A binder at this site faced a mixed chemical problem: a helix bearing both positive and negative charges lay beside strands with nonpolar side chains and loops rich in polar groups. The target was a DUF393 domain-containing protein from Bergeyella zoohelcum, and the binder was a nanobody. Every structure here, and every gain, loss or tie, was estimated by computation rather than measured.

Target sequence: MSKNIFILYDEKCRFCTRFAHWATEKNSSLAIVPIRSKEAKQLLKKRGVHFIDLQTVYFIKEEKVNTRSLAIFNIAYHLPFPYRLLSVFKFLPRSFTDYCYKIFAKYRTKF

Starting nanobody, numbered sequentially along the chain: QVQLVESGGGLVQPGRSLRLSCAASGYILRGQYSAWYRQAPGKQRELVASIIGYDETLYADSVKGRFTISRDNGKNTVYLQMNSLKPEDTAVYYCNVNYDYYWGQGTQVTVSS

Computed backbone of the complex, before any changes:
């Protein structure tokens, strides 16, 4: 059976946009969705997420929604080698990896 | 090179049906965003229907229950089935894939008594 896999990204962020397009180029089964779109709102609302944090990347697989660092690691898991190796970092403490994600997100517009 | 070829438009009487087709080449539609937009004379282009992923669809309120978007991944084609057409559905209909990246040339749909 085909599985729905979505990446919700900030379309007003050039780096985020390039990242999302790069990811779907590497794996066409990853559907990318601008976070401010009606489709993103519908996808999140359907899965119990009613407040959309525009500073967070979302990864959706079936009915599960991942945010921040965990979203990045799950995206990486669906990419070809060697990019898939980044997914092993999901086994690090979530508080540490989310802290690193927040630092990167704060400066992402400078890239 | 990505090409989107739209077909199925025309002139019909109110209450009739049309099926629009948008065949894509150079881009795989499976799983990705596909949509139909329309633009009536003197109005801004508006979203009519969209499909993303396997089965996630969204419709404009004015067409819910009358229009159905679907995709045939084997033919790499997205469809818009338009039932119970009304004069206010008259517009040029555009196929859009990958959000703002790829657009078709448009196909005219005219609903006139």
């Amino acid at each position: 059976m085909s599985k729905n896999i979505f990446i919700l990204y900030d379309e007003k962020c050039r780096f985020c946009t390039r990242f999302a397009h790069w990811a779907t180029e590497k794996n066409s089964s990853l559907a990318i969705v601008p976070i401010r779109s009606k489709e993103a709102k519908q996808l999140l609302k359907k899965r119990g997420v009613h407040f959309i944090d525009l500073q967070t990347v979302y990864f959706i697989k079936e009915e599960k929604v991942n945010t921040r660092s965990l979203a990045i690691f799950n995206i990486a898991y669906h990419l070809p080698f060697p990019y898939r190796l980044l997914s092993v970092f999901k086994f690090l403490p979530r508080s540490f990896t989310d802290y690193c994600y927040k630092i990167f997100a704060k400066y992402r517009t400078k890239f | 090179q990505v090409q989107l070829v739209e077909s199925g438009g025309g002139l019909v009487q109110p209450g009739r049906s049309l099926r629009l087709s948008c065949a894509a080449s150079g881009y795989i539609l499976r799983g990705q965003y596909s949509a139909w937009y329309r633009q009536a004379p003197g109005k801004q282009r508006e979203l009519v229907a969209s499909i993303i992923g396997y089965d996630e669809t969204l419709y404009a309120d004015s067409v819910k229950g009358r229009f159905t978007i679907s995709r045939d991944n084997g033919k790499n084609t997205v469809y818009l089935q338009m039932n119970s057409l009304k004069p206010e559905d008259t517009a040029v209909y555009y196929c859009n894939v990958n959000y703002d990246y790829y657009w078709g040339q448009g196909t005219q749909v005219t609903v006139s008594s």

Each candidate made one or two swaps in the parent, the best design up to that point.

The first candidate changed Tyr33 to Arg in CDR1 and Tyr54 to Leu in CDR2. Tyr33 had rested against target Glu39, while Tyr54 touched target Ser2 and hydrogen-bonded through its backbone to Asn4. The predicted effect was positive, and both swaps were carried forward. Arg33 added a salt bridge to Glu39, a plausible source of the gain, while Leu54 kept the backbone bond and lay along target Ser2, Lys3 and Asn4.

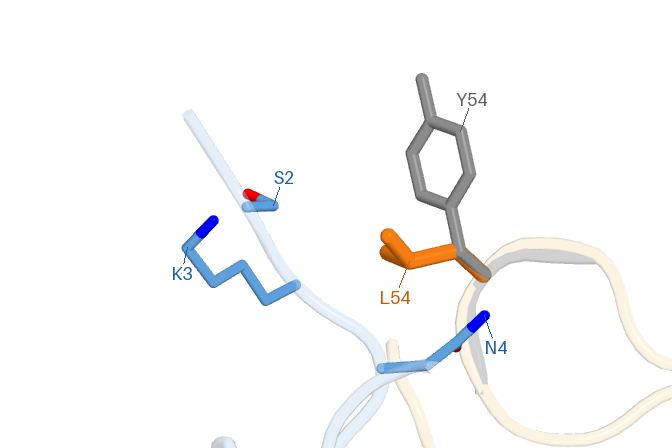
Tyr54 to Leu beside Ser2, Lys3 and Asn4, with the old side chain gray, the new one orange and target residues blue. Here and below, any dashes link polar atoms that lie close in one sampled model; the discussion ignores those that don't recur across predictions.

Next came Glu56 to Phe in CDR2. The glutamate had lain against target Phe6 and Leu43 and formed salt bridges with Lys46 and Arg47. This swap was expected to hurt. The ring reached target Glu39, Gln42 and Leu43, but that apparently could not repay the loss of both salt bridges and of binder Thr57's backbone bond to Gln42.

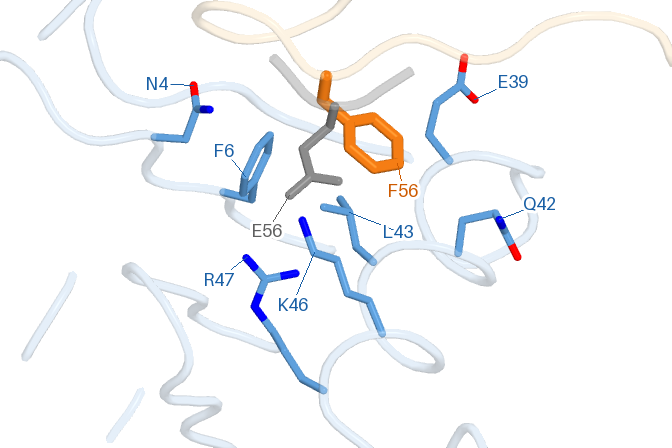
Glu56 to Phe, with target Phe6, Glu39, Gln42, Leu43, Lys46 and Arg47.

Arg33 to Trp replaced the side chain paired with target Glu39. The change was computed to be unfavorable. Tryptophan still touched Glu39 and hydrogen-bonded to it, suggesting that a neutral donor was a poorer partner for the carboxylate than a positive charge.

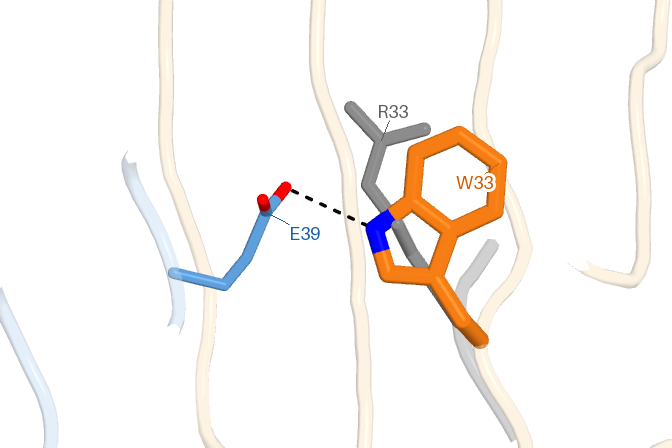
Arg33 to Trp beside target Glu39.

Two CDR2 swaps followed, Ser50 to Asn and Leu54 to Thr. Ser50 had hydrogen-bonded to target Glu39, and Leu54 had covered target Ser2 through Asn4. Together they had a negative predicted effect. Asn50 kept its bond and Thr54 added one to Asn4, but contact with Lys3 disappeared, as did binder Thr57's bond to target Gln42. Either swap could have been responsible.

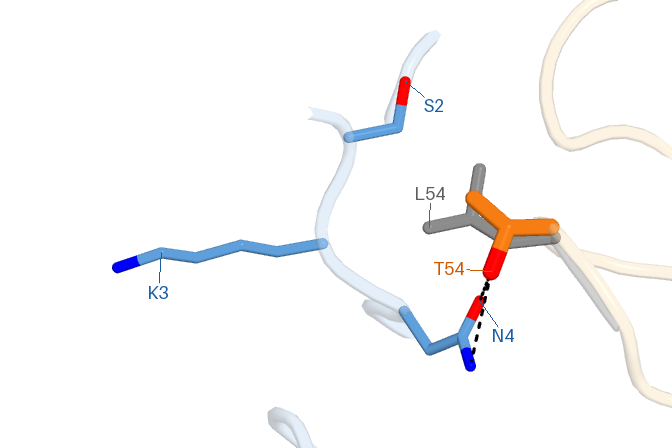
Leu54 to Thr, with target Ser2, Lys3 and Asn4.

Leu54 to Tyr restored the original residue against target Ser2, Lys3 and Asn4. The computed effect was about neutral, and the parent kept leucine. Tyrosine made the same contacts, so the first candidate's gain was best attributed to Arg33.

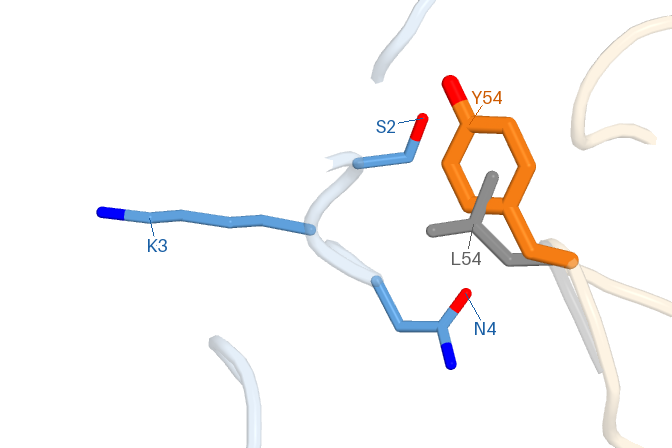
Leu54 to Tyr, with target Ser2, Lys3 and Asn4.

Another candidate combined Arg33 to Gln with Tyr99 to Arg in CDR3, altering the salt-bridge partner of target Glu39 and the ring resting on target Pro34. The pair was expected to hurt. Gln33 only grazed Glu39, while Arg99 stayed on Pro34 and took over the salt bridge. Supplying the charge from another loop did not appear to make up for what the original residues provided.

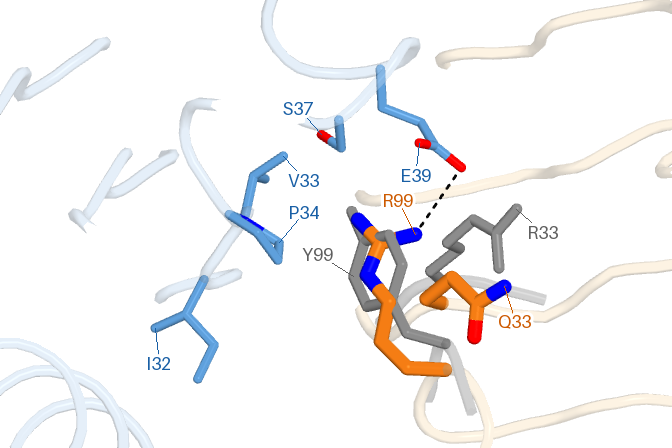
Tyr99 to Arg and Arg33 to Gln, with target Pro34 and Glu39.

Gln32 to His in CDR1 was tested with Gly53 to Trp in CDR2. The glutamine had hydrogen-bonded to target Thr24, and the glycine had only brushed target Asn4 and Phe6. The predicted effect was negative. His32 bonded to the backbone of target Ser28, and Trp53 met target Phe6, Val33, Glu39 and Leu43. However, the binder shifted, perhaps to accommodate the large ring, and its Arg33 and Ser50 lost their bonds to Glu39.

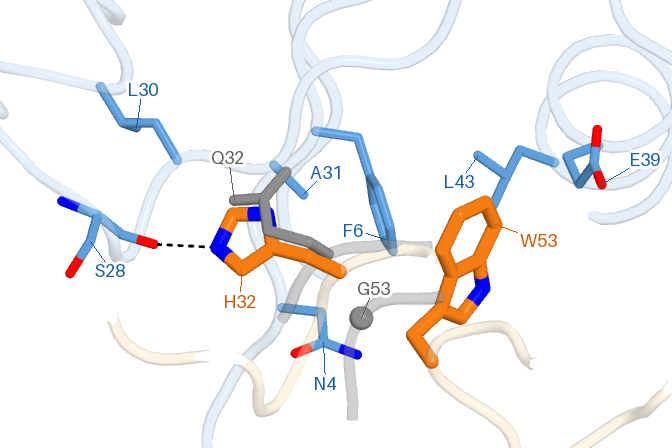
Gln32 to His and Gly53 to Trp, with target Phe6, Ser28, Ala31, Glu39 and Leu43.

Gly31 to Leu and Gly53 to Phe enlarged two residues that had scarcely met the target, the first near Ala31 and the second near Asn4 and Phe6. This combination was computed to be unfavorable. Leu31 found no stable partner. Phe53 settled against all three target residues, but binder Ile52 lost Ala31 and binder Leu54 lost target Ser2 and Lys3. Bulk at 53 again seemed to displace existing contacts, though it was never tested alone.

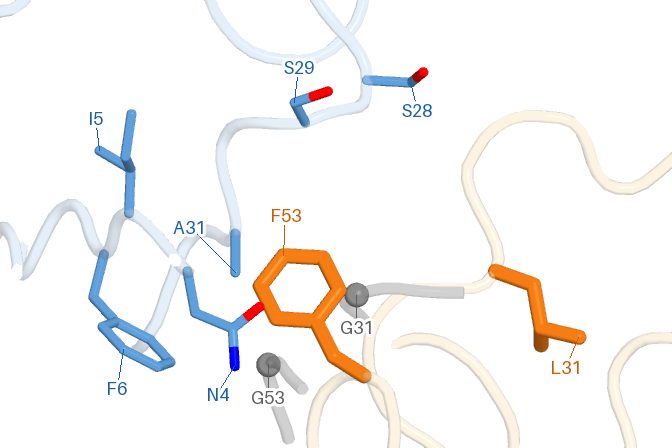
Gly53 to Phe and Gly31 to Leu, with target Asn4, Phe6 and Ala31.

Arg33 to Gly removed the side chain bridging to target Glu39, while Tyr101 to Gln replaced a CDR3 ring in faint contact with target His21. These swaps were expected to hurt. Neither new residue held a lasting contact, and the binder moved on the target. The missing salt bridge was the likelier cause, given the other results at 33.

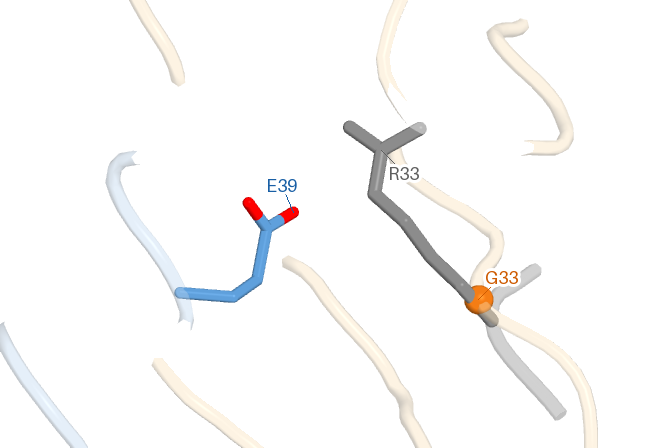
Arg33 to Gly beside target Glu39.

Leu54 to Asn and Tyr99 to Lys changed the residues lying on target Ser2 through Asn4 and on target Pro34, respectively. The predicted effect was strongly negative. No reliable binding arrangement emerged, so contacts could not explain the result or divide the blame.

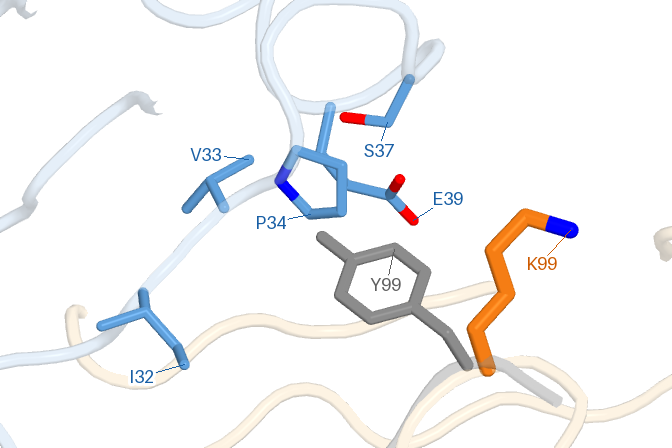
Tyr99 to Lys near target Pro34 and Glu39, with the variant laid onto the parent's pose.

Thr57 to Trp in CDR2 came with Tyr99 to Asp. Thr57 had bonded through its backbone to target Gln42, and Tyr99 had rested on target Pro34. The candidate was computed to be unfavorable. Both contacts survived, and Asp99 added hydrogen bonds to target Tyr9 and His21, although binder Ile52 lost target Ala31. The contacts offered no clear explanation.

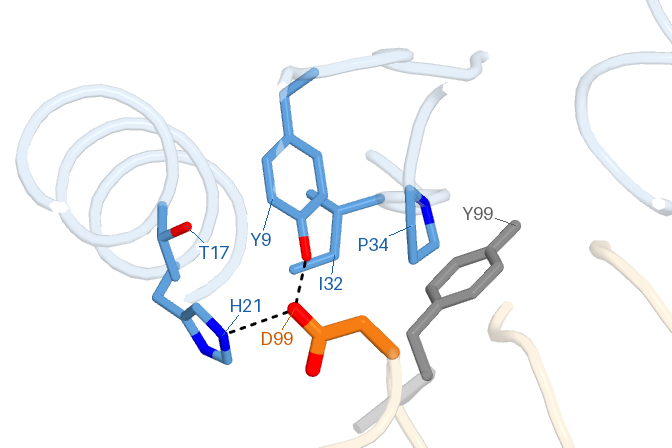
Tyr99 to Asp, with target Tyr9, His21 and Pro34 and the old binder laid onto the new pose.

Leu54 to Arg and Thr57 to Ile revisited the residue along target Ser2 through Asn4 and the one bonded to target Gln42. The pair was expected to help, and this candidate became the parent. Arg54 kept its hold on Asn4, hydrogen-bonded to the Ser2 backbone and reached target Glu62 to form a salt bridge. Ile57 made no persistent contact, so the long, charged arginine was the likelier contributor, though the swaps were not separated.

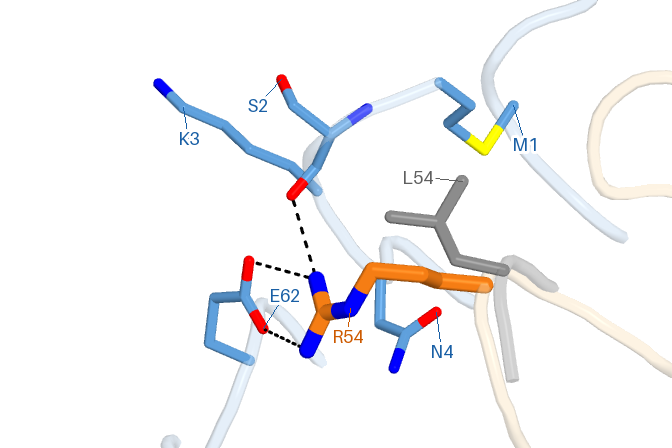
Leu54 to Arg, with target Ser2, Lys3, Asn4 and Glu62.

Gly31 to Pro altered the CDR1 residue that only skimmed target Ala31. Its predicted effect was positive, and it was carried forward. Proline nestled against target Ser29 and Ala31, and binder Ile57 gained the backbone bond to target Gln42. The compact ring may have filled a shallow space while also stiffening the loop.

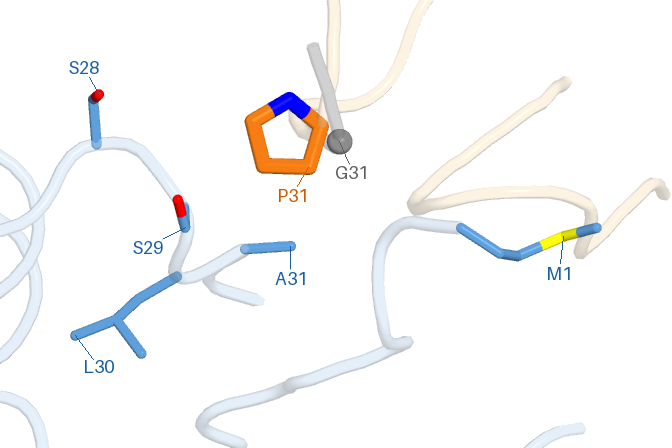
Gly31 to Pro, with target Ser28, Ser29, Leu30 and Ala31.

Arg54 to Asn shortened the residue engaging target Ser2, Asn4 and Glu62. This was computed to be highly unfavorable. Only the Asn4 contacts remained, presumably because asparagine lacked the reach and charge for the others. The earlier Asn54 candidate had also fared very poorly in prediction.

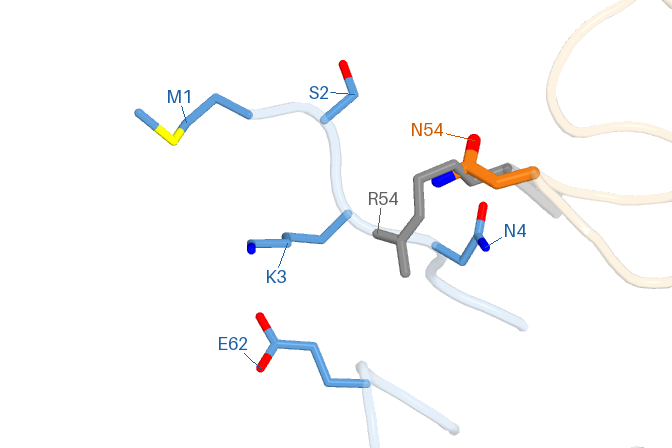
Arg54 to Asn, with target Ser2, Asn4 and Glu62.

Ser50 to His put a ring in place of the hydroxyl bonded to target Glu39. The swap was expected to hurt severely. The model gave no dependable placement of the binder, so crowding near Glu39 was only a possible explanation.

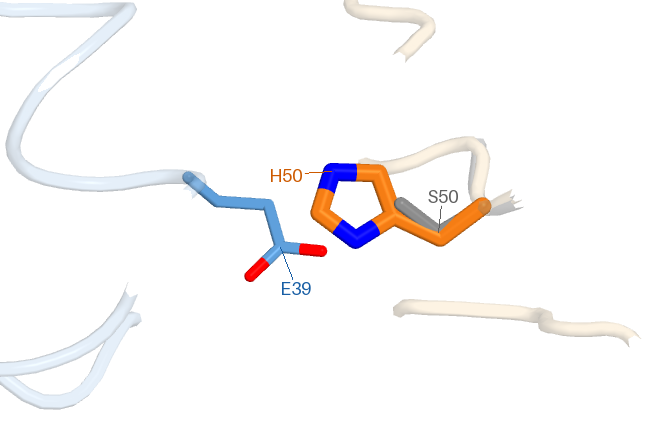
Ser50 to His beside target Glu39, with the variant laid onto the parent's pose.

Asp55 to Glu in CDR2 was paired with Tyr101 to Asn. In this parent, Asp55 hydrogen-bonded to target Asn4 and Tyr101 to target His21. The predicted effect was large and negative. Neither replacement kept a steady contact, and binder Pro31 and Ile52 both came away from target Ala31. Side-chain length probably mattered for these bonds, but the two swaps could not be weighed separately.

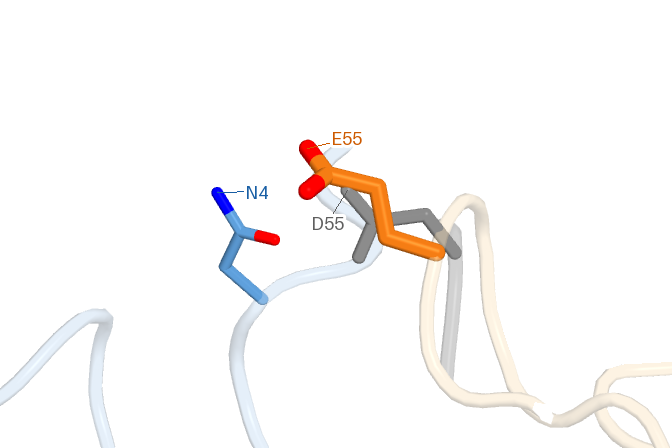
Asp55 to Glu beside target Asn4.

Gln32 to Met was combined with Arg54 to His. Gln32 by then touched target Ala31 and bonded to the backbone of target Leu30 and Ile32, while Arg54 held target Ser2, Asn4 and Glu62. The result was computed to be unfavorable. Met32 lay against Ala31 and Ile32 without hydrogen bonds, and His54 stayed near Ser2 and Asn4 but lost the Ser2 bond and the salt bridge. Both probably gave up useful polar interactions.

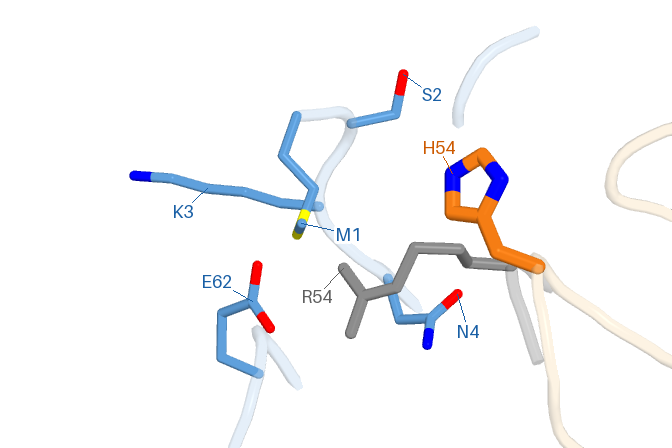
Arg54 to His, with target Ser2, Asn4 and Glu62.

The best design overall carried Gly31 to Pro, Tyr33 to Arg, Tyr54 to Arg and Thr57 to Ile. It was predicted to be far better than the start, with a confidently modelled interface.

Final nanobody: QVQLVESGGGLVQPGRSLRLSCAASGYILRPQRSAWYRQAPGKQRELVASIIGRDEILYADSVKGRFTISRDNGKNTVYLQMNSLKPEDTAVYYCNVNYDYYWGQGTQVTVSS

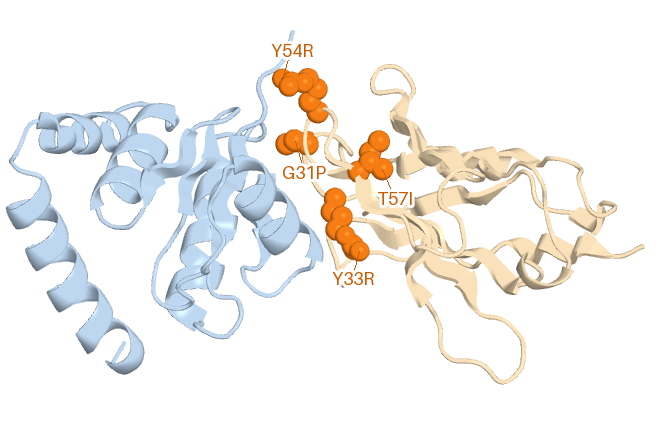
The final complex, with the target pale blue, the binder pale orange and side chains that differ from the start as orange spheres.

The predictions favored complementary charges at three binder positions: Arg33 for target Glu39, Arg54 for target Glu62 and the Ser2 backbone, and Glu56 for target Lys46 and Arg47. They also favored a small hydroxyl at binder position 50, bonded to Glu39, and a compact proline at 31, against target Ser29 and Ala31. Binder Ile52 and Leu58 supplied nonpolar contact with the strands and helix, but were never varied.

Evidence from paired swaps, which was less certain, supported keeping binder Gln32 for the target backbone, Asp55 for target Asn4, Tyr99 for target Pro34 and Tyr101 for target His21. The predictions argued against large rings in place of binder Ser50 or Gly53, asparagine at 54, and trading a salt bridge for extra aromatic contact.